Editing a nanobody against a DUF3240 domain-containing protein

This site on a DUF3240 domain-containing protein from a Gammaproteobacteria bacterium posed a problem of mixed chemistry. Its helices and adjoining loops placed aromatic rings among charged and polar groups, so a binder had to cover nonpolar surface while replacing the hydrogen bonds that buried polar groups lose to water. All structures and binding outcomes described here were computed predictions, not measurements.

Target sequence: MNDTEALVTLNVPPDLEEQIVDWLLAREDGTGFTSFPVYGHSTSHAGLSPTEQVTGRQRRQQFQIQIRADNVNAFIDNVRQSFGAAGIHYWVLPLTLGGHLAAPT

Starting nanobody: DVQLQESGGGLVQAGGSLRLSCAASGSIDDFHLLGWWRQAPGKEREFVARIFGGRNVYLADSVKGRFTISIDSAENTLALQMNRLKPEDTAVYYCFANSKGGYWGQGTQVTVSS

In silico complex, binder last:
């Protein structure tokens, strides 16, 4: 109960991928993350290159960061201050459970 | 508590240069992200340049080839060298430092006349 965690997802334009990795790795709180490429699909052409408009999809990088629930607002505020107005979308999901699978005792 | 203070702004003719400095009250090397943002009247604050760990530099497309960001550890300052200035560079420029939280300077006005 008191170890409630959440999953923060950042959906990031490709040209910010390396910067987000650098930023996350520099954090000293031991926060781990995973990332994977995705395609965004939209009927709006805002922010799409001519090639993306032809293919009908936009390549993006998605990051998943497991954070204590009580730290989520501060984390999002820190991302906004560092990378605001850069086309990052985010959402947060509560975690029912999460952890590292240790050896059986 | 960290305070950031910008200096070096002013009025310059188009094509000219300015060098902005940002002095920190604590050690500037304690921040993993340092950067510059700017805000023109009636517009949102926009990214200009950032540097990670004193080595990985990123610049907004609109300033690439014209602006340079650097750290002077001996003077404990962050700098922005701005060359070939254009009227559209006119804005208040803010120093930003980030570690566990973010710190902003008060801003320095840069005005580029045609």
């Amino acid at each position: 109960m008191n170890d409630t965690e959440a999953l923060v997802t950042l959906n990031v334009p490709p040209d910010l991928e390396e910067q987000i990795v650098d930023w996350l790795l520099a954090r000293e709180d031991g926060t781990g993350f995973t990332s994977f490429p995705v395609y965004g699909h939209s009927t709006s052409h805002a922010g799409l290159s001519p090639t993306e408009q032809v293919t009908g999809r936009q390549r993006r990088q998605q990051f998943q960061i497991q954070i204590r629930a009580d730290n989520v607002n501060a984390f999002i505020d820190n991302v906004r201050q560092s990378f605001g107005a850069a086309g990052i979308h985010y959402w947060v999901l509560p975690l029912t459970l999460g952890g590292h699978l240790a050896a059986p005792t | 508590d960290v305070q950031l203070q910008e200096s070096g702004g002013g009025l310059v003719q188009a094509g000219g240069s300015l060098r902005l400095s940002c002095a920190a009250s604590g050690s500037i090397d304690d921040f993993h992200l340092l950067g510059w943002w700017r805000q023109a009247p009636g517009k949102e604050r926009e990214f200009v340049a950032r540097i990670f760990g004193g080595r990985n530099v990123y610049l907004a497309d609109s300033v690439k080839g014209r602006f340079t960001i650097s750290i002077d550890s001996a003077e404990n300052t962050l700098a922005l060298q701005m060359n070939r200035l254009k009227p559209e560079d006119t804005a208040v420029y803010y120093c930003f430092a980030n570690s566990k939280g973010g710190y902003w300077g008060q801003g320095t006005q840069v005005t580029v006349s045609s």

At the start, the binder's CDR2 loop lay against target Gln19, Asp22 and Trp23, its CDR3 loop reached target Asn78, Gln81 and Ser82, and its framework Trp37 covered target Phe83 and Gly84. Each step edited the best design so far and was compared with it.

The first step made the edit Y58H in CDR2, where the tyrosine rested on target Glu18 and Gln19 and hydrogen-bonded to Asp22. Predicted affinity fell, and the edit was dropped. No reliable binding pose emerged; the shorter histidine may have been unable to reach the same partners.

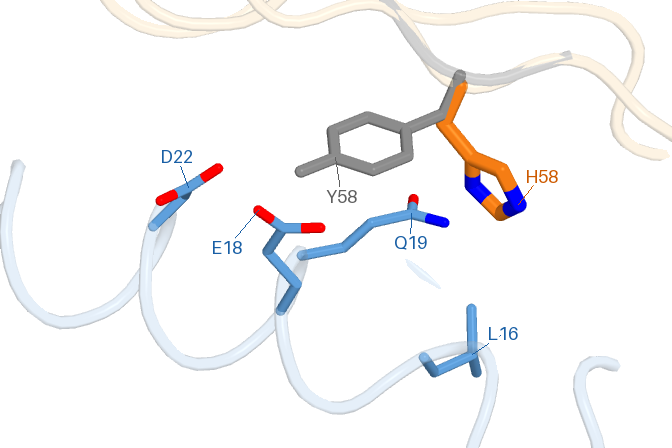
Y58H laid onto the earlier pose near target Glu18, Gln19 and Asp22, with the old side chain gray, the new one orange and target residues blue. Throughout, dashed lines are the polar contacts of just the one model drawn; the text counts only contacts that most of the models share.

Step 2 combined L33I, N98S, K100R and G102N. Binder Leu33 touched target Ser82, Asn98 hydrogen-bonded to target Trp23 and Asn78, and the backbones of Lys100 and Gly102 bonded to target Asn78 and Gln81, respectively. A large predicted gain made this the best design so far.

The pose shifted. Binder Ile33 now met target Trp23, Ser82 and Phe83, while Ser98 hydrogen-bonded to target Trp23, Arg27 and Ser82. Binder Arg100 paired backbones with target Glu28, and Asn102 bonded to target Arg27, Asn78, Gln81 and Ser82. This polar network across both parts of the site probably contributed, although the step isolated no single edit.

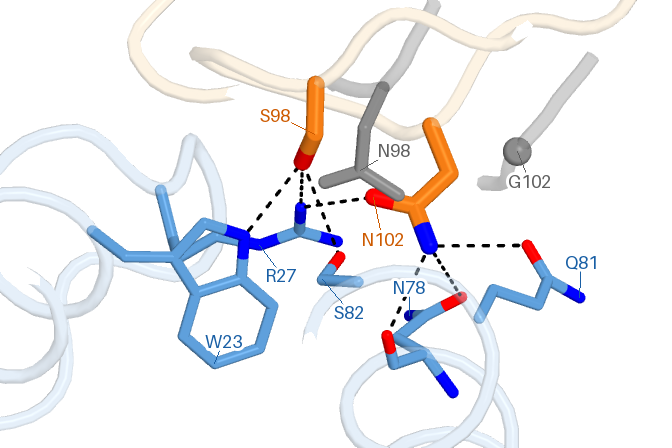
G102N and N98S with target Trp23, Arg27, Asn78, Gln81 and Ser82.

Step 3 applied S99W to a CDR3 serine that only grazed target Ala26 and Arg27. The variant ranked far lower and could not be placed reliably. Lost contacts did not explain this, but the bulky ring may have disturbed the loop.

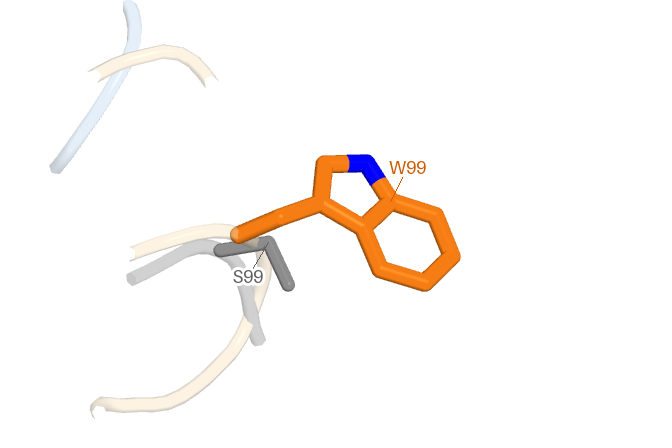
S99W, with no target residue near enough to be drawn.

Step 4 introduced I33M, F96R and R100Y. The isoleucine had touched target Trp23, Ser82 and Phe83, the phenylalanine target Gln81 and Ser82, and the arginine target Glu28. Predicted affinity fell sharply, leaving no dependable pose. Putting a charge where a ring had packed was one possible cause.

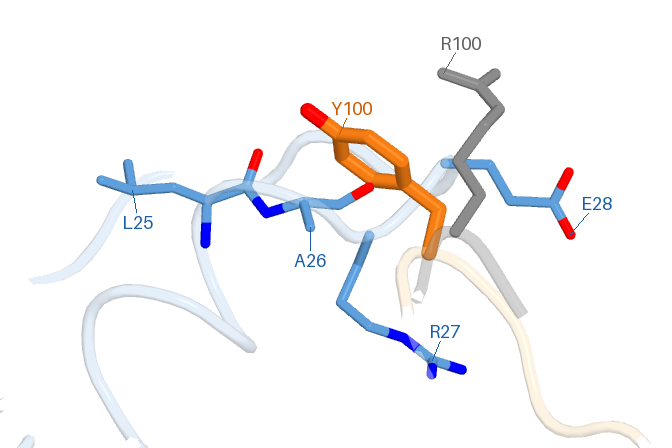
R100Y laid onto the earlier pose beside target Leu25, Ala26, Arg27 and Glu28.

In step 5, F52Y, S98G and S99R altered a ring lying against target Leu16, Gln19 and Phe83, the serine bonded to target Trp23, Arg27 and Ser82, and its lightly engaged neighbor. The predicted loss was large and the pose uncertain. Removal of the binder's Ser98 hydroxyl may have mattered, though the other edits could have shared the cost.

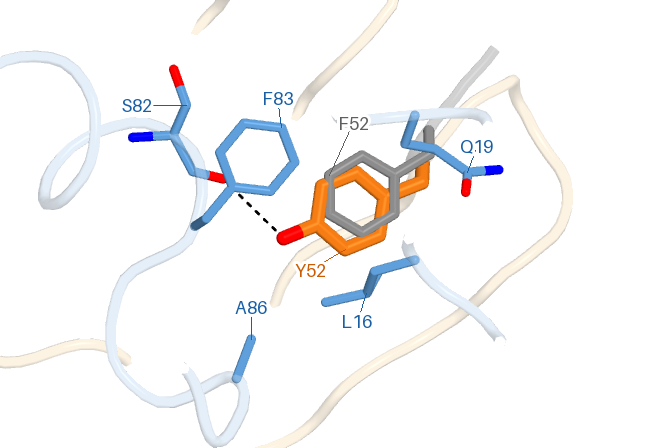
F52Y among target Leu16, Gln19, Ser82, Phe83 and Ala86.

Step 6 made F52N, F96T and N102Y, replacing the rings against target Phe83 and Gln81, respectively, and the asparagine linking target Arg27 to the Asn78 helix. Together they were expected to hurt greatly. No trustworthy pose formed, perhaps because aromatic packing was lost while a polar junction became crowded.

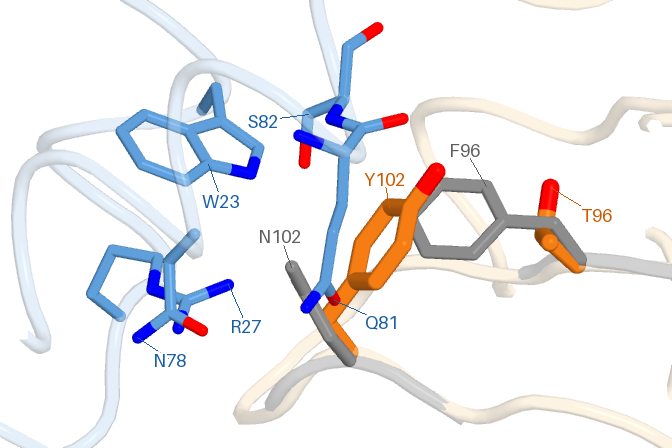
N102Y and F96T laid onto the earlier pose with target Trp23, Arg27, Asn78, Gln81 and Ser82.

Step 7 tested S98T alone, at the serine bonded to target Trp23, Arg27 and Ser82. It ranked far lower, with no settled pose. Threonine keeps the hydroxyl and adds a methyl group, which suggested that this position had little room for branching.

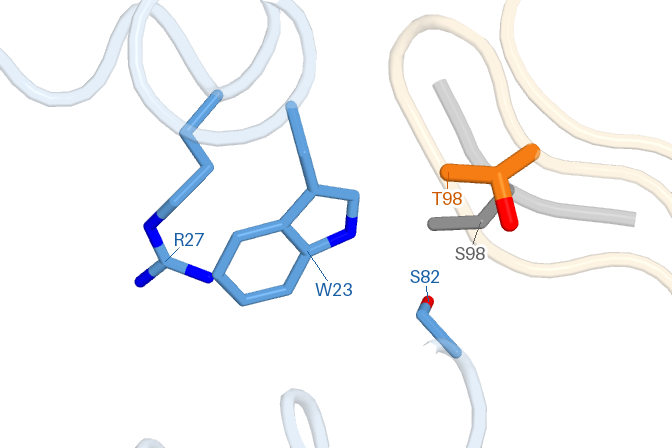
S98T beside target Trp23, Arg27 and Ser82.

Step 8 joined R50Y, R100G and N102L. Binder Arg50 had lain on target Phe83 and bonded to the backbone on either side of it, Arg100 had paired with target Glu28, and Asn102 had held its polar network. A large predicted loss followed, and the pose was unresolved. Leucine cannot make an amide's hydrogen bonds, one plausible reason among several.

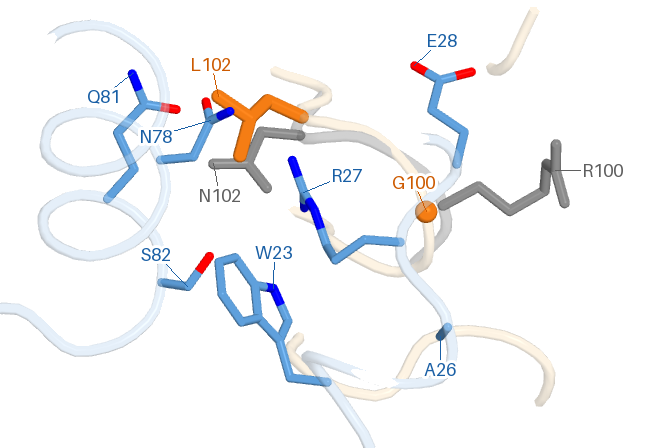
N102L and R100G laid onto the earlier pose near target Arg27, Glu28, Asn78, Gln81 and Ser82.

In step 9, R100W replaced the arginine that lay along target Glu28 and bonded to its backbone. Predicted affinity fell steeply, and no clear pose remained. Tryptophan could in principle make the same backbone bond, so a flexible, positive side chain probably suited this acidic neighbor better.

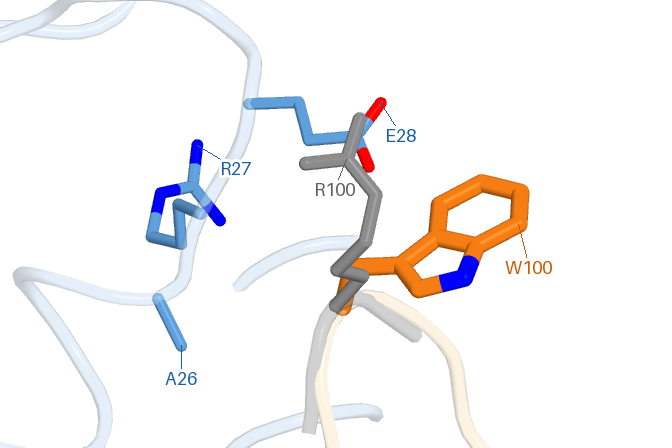
R100W with target Ala26, Arg27 and Glu28.

Step 10, N102G, removed the side chain of the residue bonded to target Arg27, Asn78, Gln81 and Ser82. The design ranked far lower and lacked a reliable pose. This single reversal of a step 2 edit implied that the amide was important to the shifted interface.

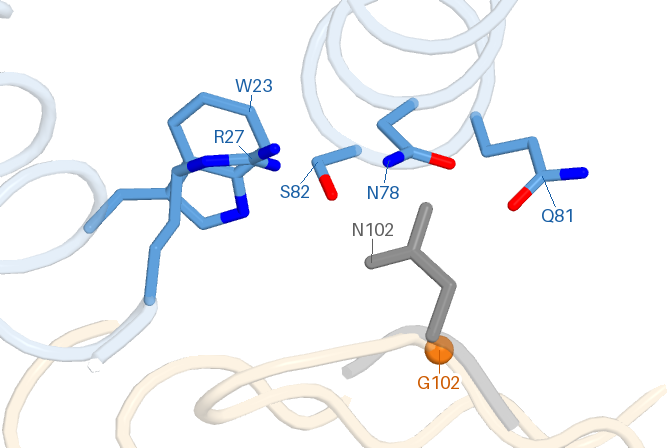
N102G with target Trp23, Arg27, Asn78, Gln81 and Ser82.

Step 11 made H32L in CDR1 of the step 2 design, where the histidine touched target Asp22 and Ala26. Predicted affinity rose, and the edit was carried forward. The leucine kept only the contact with target Asp22. Elsewhere, binder Trp37 gained contact with target Arg80 and a bond to the target's Gln81 backbone, and binder Tyr58 bonded to target Gln19, while other contacts, including binder Ile33 with target Trp23, lapsed. The benefit may therefore have come indirectly, from a small resettling of the interface.

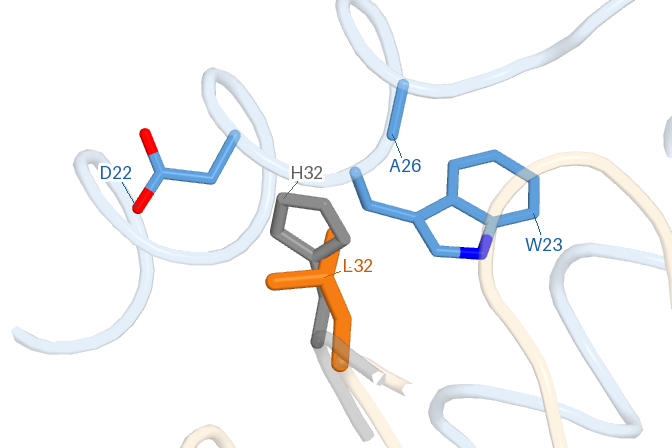
H32L beside target Asp22, Trp23 and Ala26.

Step 12 brought F52T, N56L, S99D and N102Q. The phenylalanine had contacted target Gln19 and Phe83, binder Asn56 had brushed target Gln19, the serine's backbone had bonded to target Arg27, and binder Asn102 had retained its network. The predicted loss was large, with no credible pose. The missing ring or the longer amide could have been responsible, but neither was isolated.

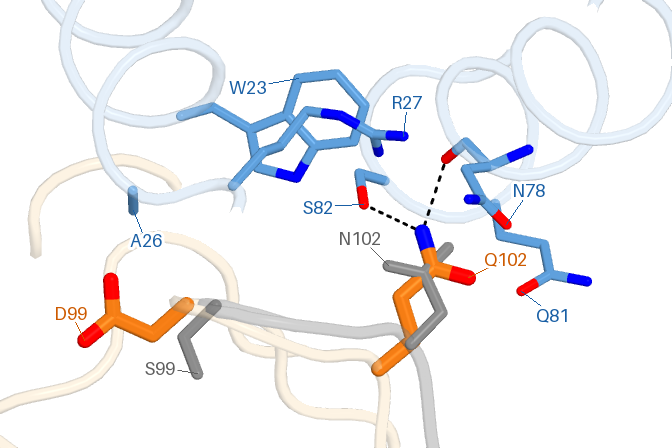
N102Q and S99D near target Ala26, Arg27, Asn78, Gln81 and Ser82.

Step 13 applied S99G to the serine whose backbone bonded to target Arg27. Predicted affinity was essentially unchanged, and the edit was not adopted. Glycine made the same bond, so the serine side chain appeared dispensable.

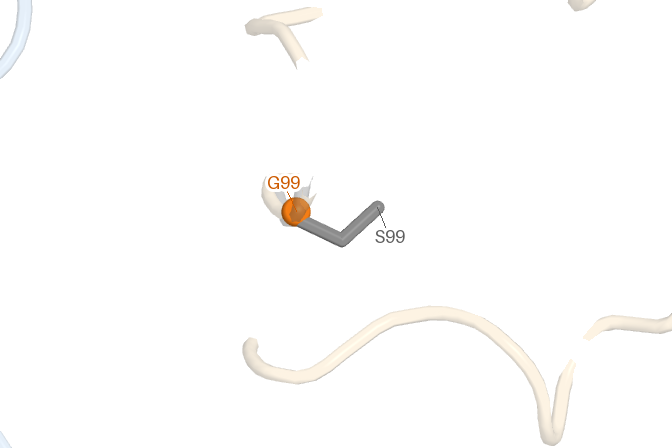
S99G, with no target residue within drawing distance.

Step 14 combined S98T, S99R and G101P. Both serines had hydrogen-bonded to target Arg27, the first also to target Trp23 and Ser82, and the glycine had just reached that arginine. The variant ranked far lower, and its placement was uncertain. S98T had been costly alone and might have sufficed, leaving the other edits' effects unknown.

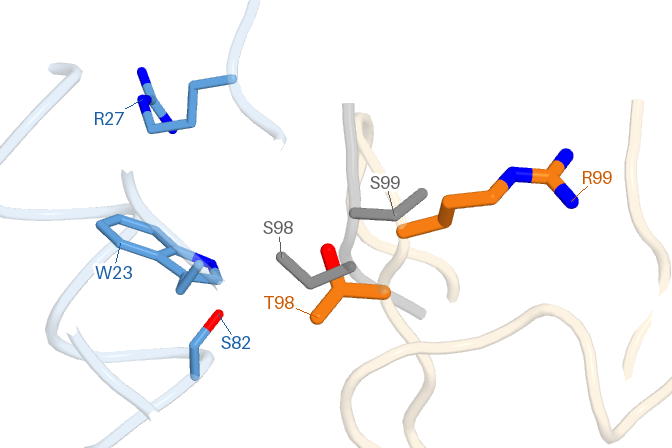
S98T and S99R with target Trp23, Arg27 and Ser82.

In step 15, F52H, R100Y and N102Y replaced the ring against target Gln19 and Phe83, the arginine now salt-bridged to target Glu28, and the networked asparagine. Predicted affinity fell a long way, with no firm pose. This agreed with the single edits at binder positions 100 and 102, which had pointed to a need for the existing side chains.

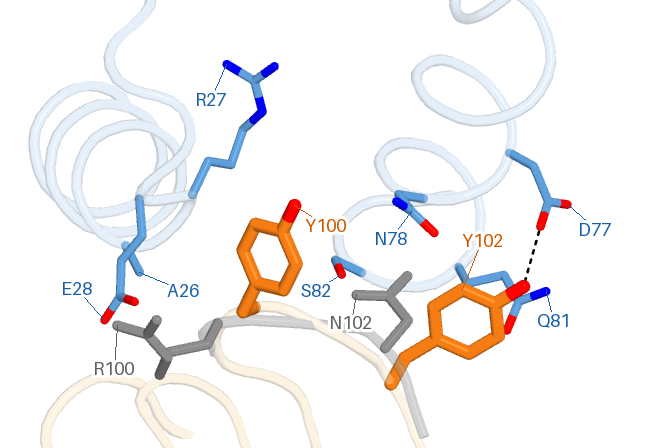
N102Y and R100Y near target Arg27, Glu28, Asn78, Gln81 and Ser82.

Step 16 made S99W, R100K and G101Y in the CDR3 stretch that ran along target Arg27 and Glu28. These edits were expected to hurt substantially. The lysine kept a salt bridge to target Glu28 and the tyrosine leaned on the same residue, but the backbone bonds to target Arg27 and Glu28 disappeared. Charge pairing apparently could not compensate for lost backbone alignment, and S99W had already been costly alone.

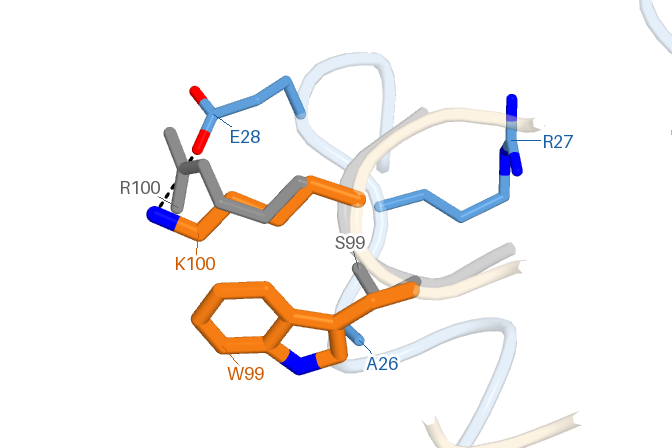
R100K and S99W beside target Ala26, Arg27 and Glu28.

Step 17 introduced S98T, S99T, G101R and N102D at residues that all bordered target Arg27, with binder Ser98 and Asn102 also bonding to target Ser82 and nearby groups. The result was a large predicted loss. Binder Arg101 formed a salt bridge with target Glu28, and Asp102 one with target Arg27, but the asparagine's network vanished and Thr98 bonded only to target Arg27. The new ion pairs seemed a poor exchange for those hydrogen bonds.

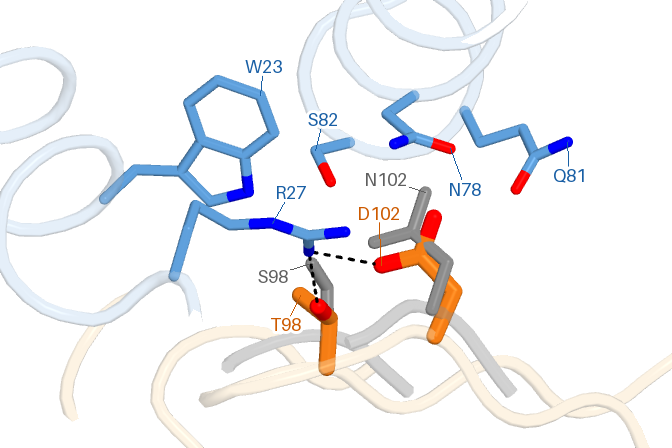
N102D and S98T with target Trp23, Arg27, Asn78, Gln81 and Ser82.

Step 18 combined G53K, S99G and G101R. Binder Gly53 had no consistent partner, the Ser99 backbone bonded to target Arg27, and Gly101 skimmed that same residue. Predicted affinity rose, and all three edits were kept. Binder Lys53 formed a salt bridge with target Asp22, Arg101 formed one with target Glu28, and Gly99 preserved the backbone bond. Because S99G alone had been neutral, one or both added charges probably supplied the gain.

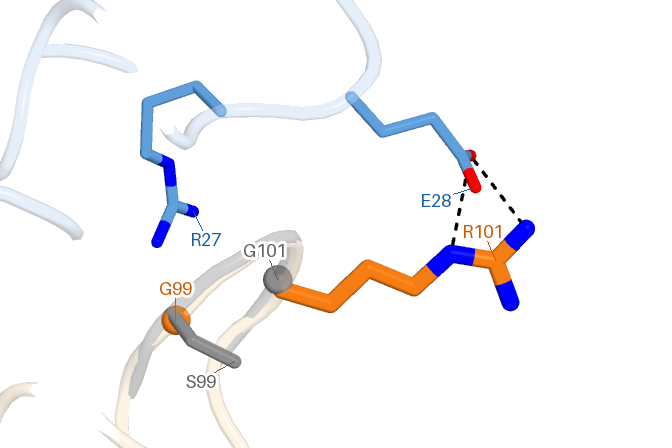
S99G and G101R beside target Arg27 and Glu28.

The step 18 design was the best overall, ranking far higher than the start with a confidently predicted interface. It carried H32L, L33I, G53K, N98S, S99G, K100R, G101R and G102N.

Final nanobody: DVQLQESGGGLVQAGGSLRLSCAASGSIDDFLILGWWRQAPGKEREFVARIFKGRNVYLADSVKGRFTISIDSAENTLALQMNRLKPEDTAVYYCFASGRRNYWGQGTQVTVSS

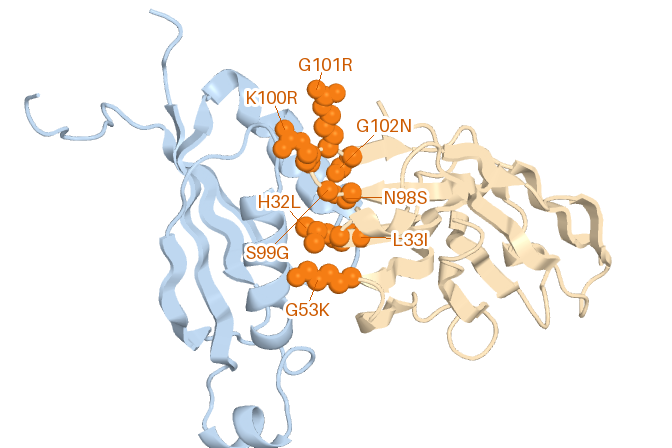
The final complex, with the target pale blue, the binder pale orange and side chains that differ from the start as orange spheres.

The predictions favored a binder built around a closely fitted polar CDR3: serine at position 98 for target Trp23, Arg27 and Ser82, asparagine at 102 for target Arg27, Asn78, Gln81 and Ser82, and serine or glycine at 99. They favored arginine at 100 along target Glu28, leucine over histidine at 32, and positive side chains at 53 and 101, adopted together, facing target Asp22 and Glu28. Binder Ile33, Trp37, Phe47, Arg50, Phe96 and Trp104 covered the target stretch from Arg80 to Ala85, while binder Phe52 and Tyr58 lay against target Gln19. The predictions disfavored tryptophan at 99 or 100, branching at 98, histidine at 58 and loss of the asparagine at 102, and added salt bridges accompanied a predicted gain only when the CDR3 hydrogen bonds survived.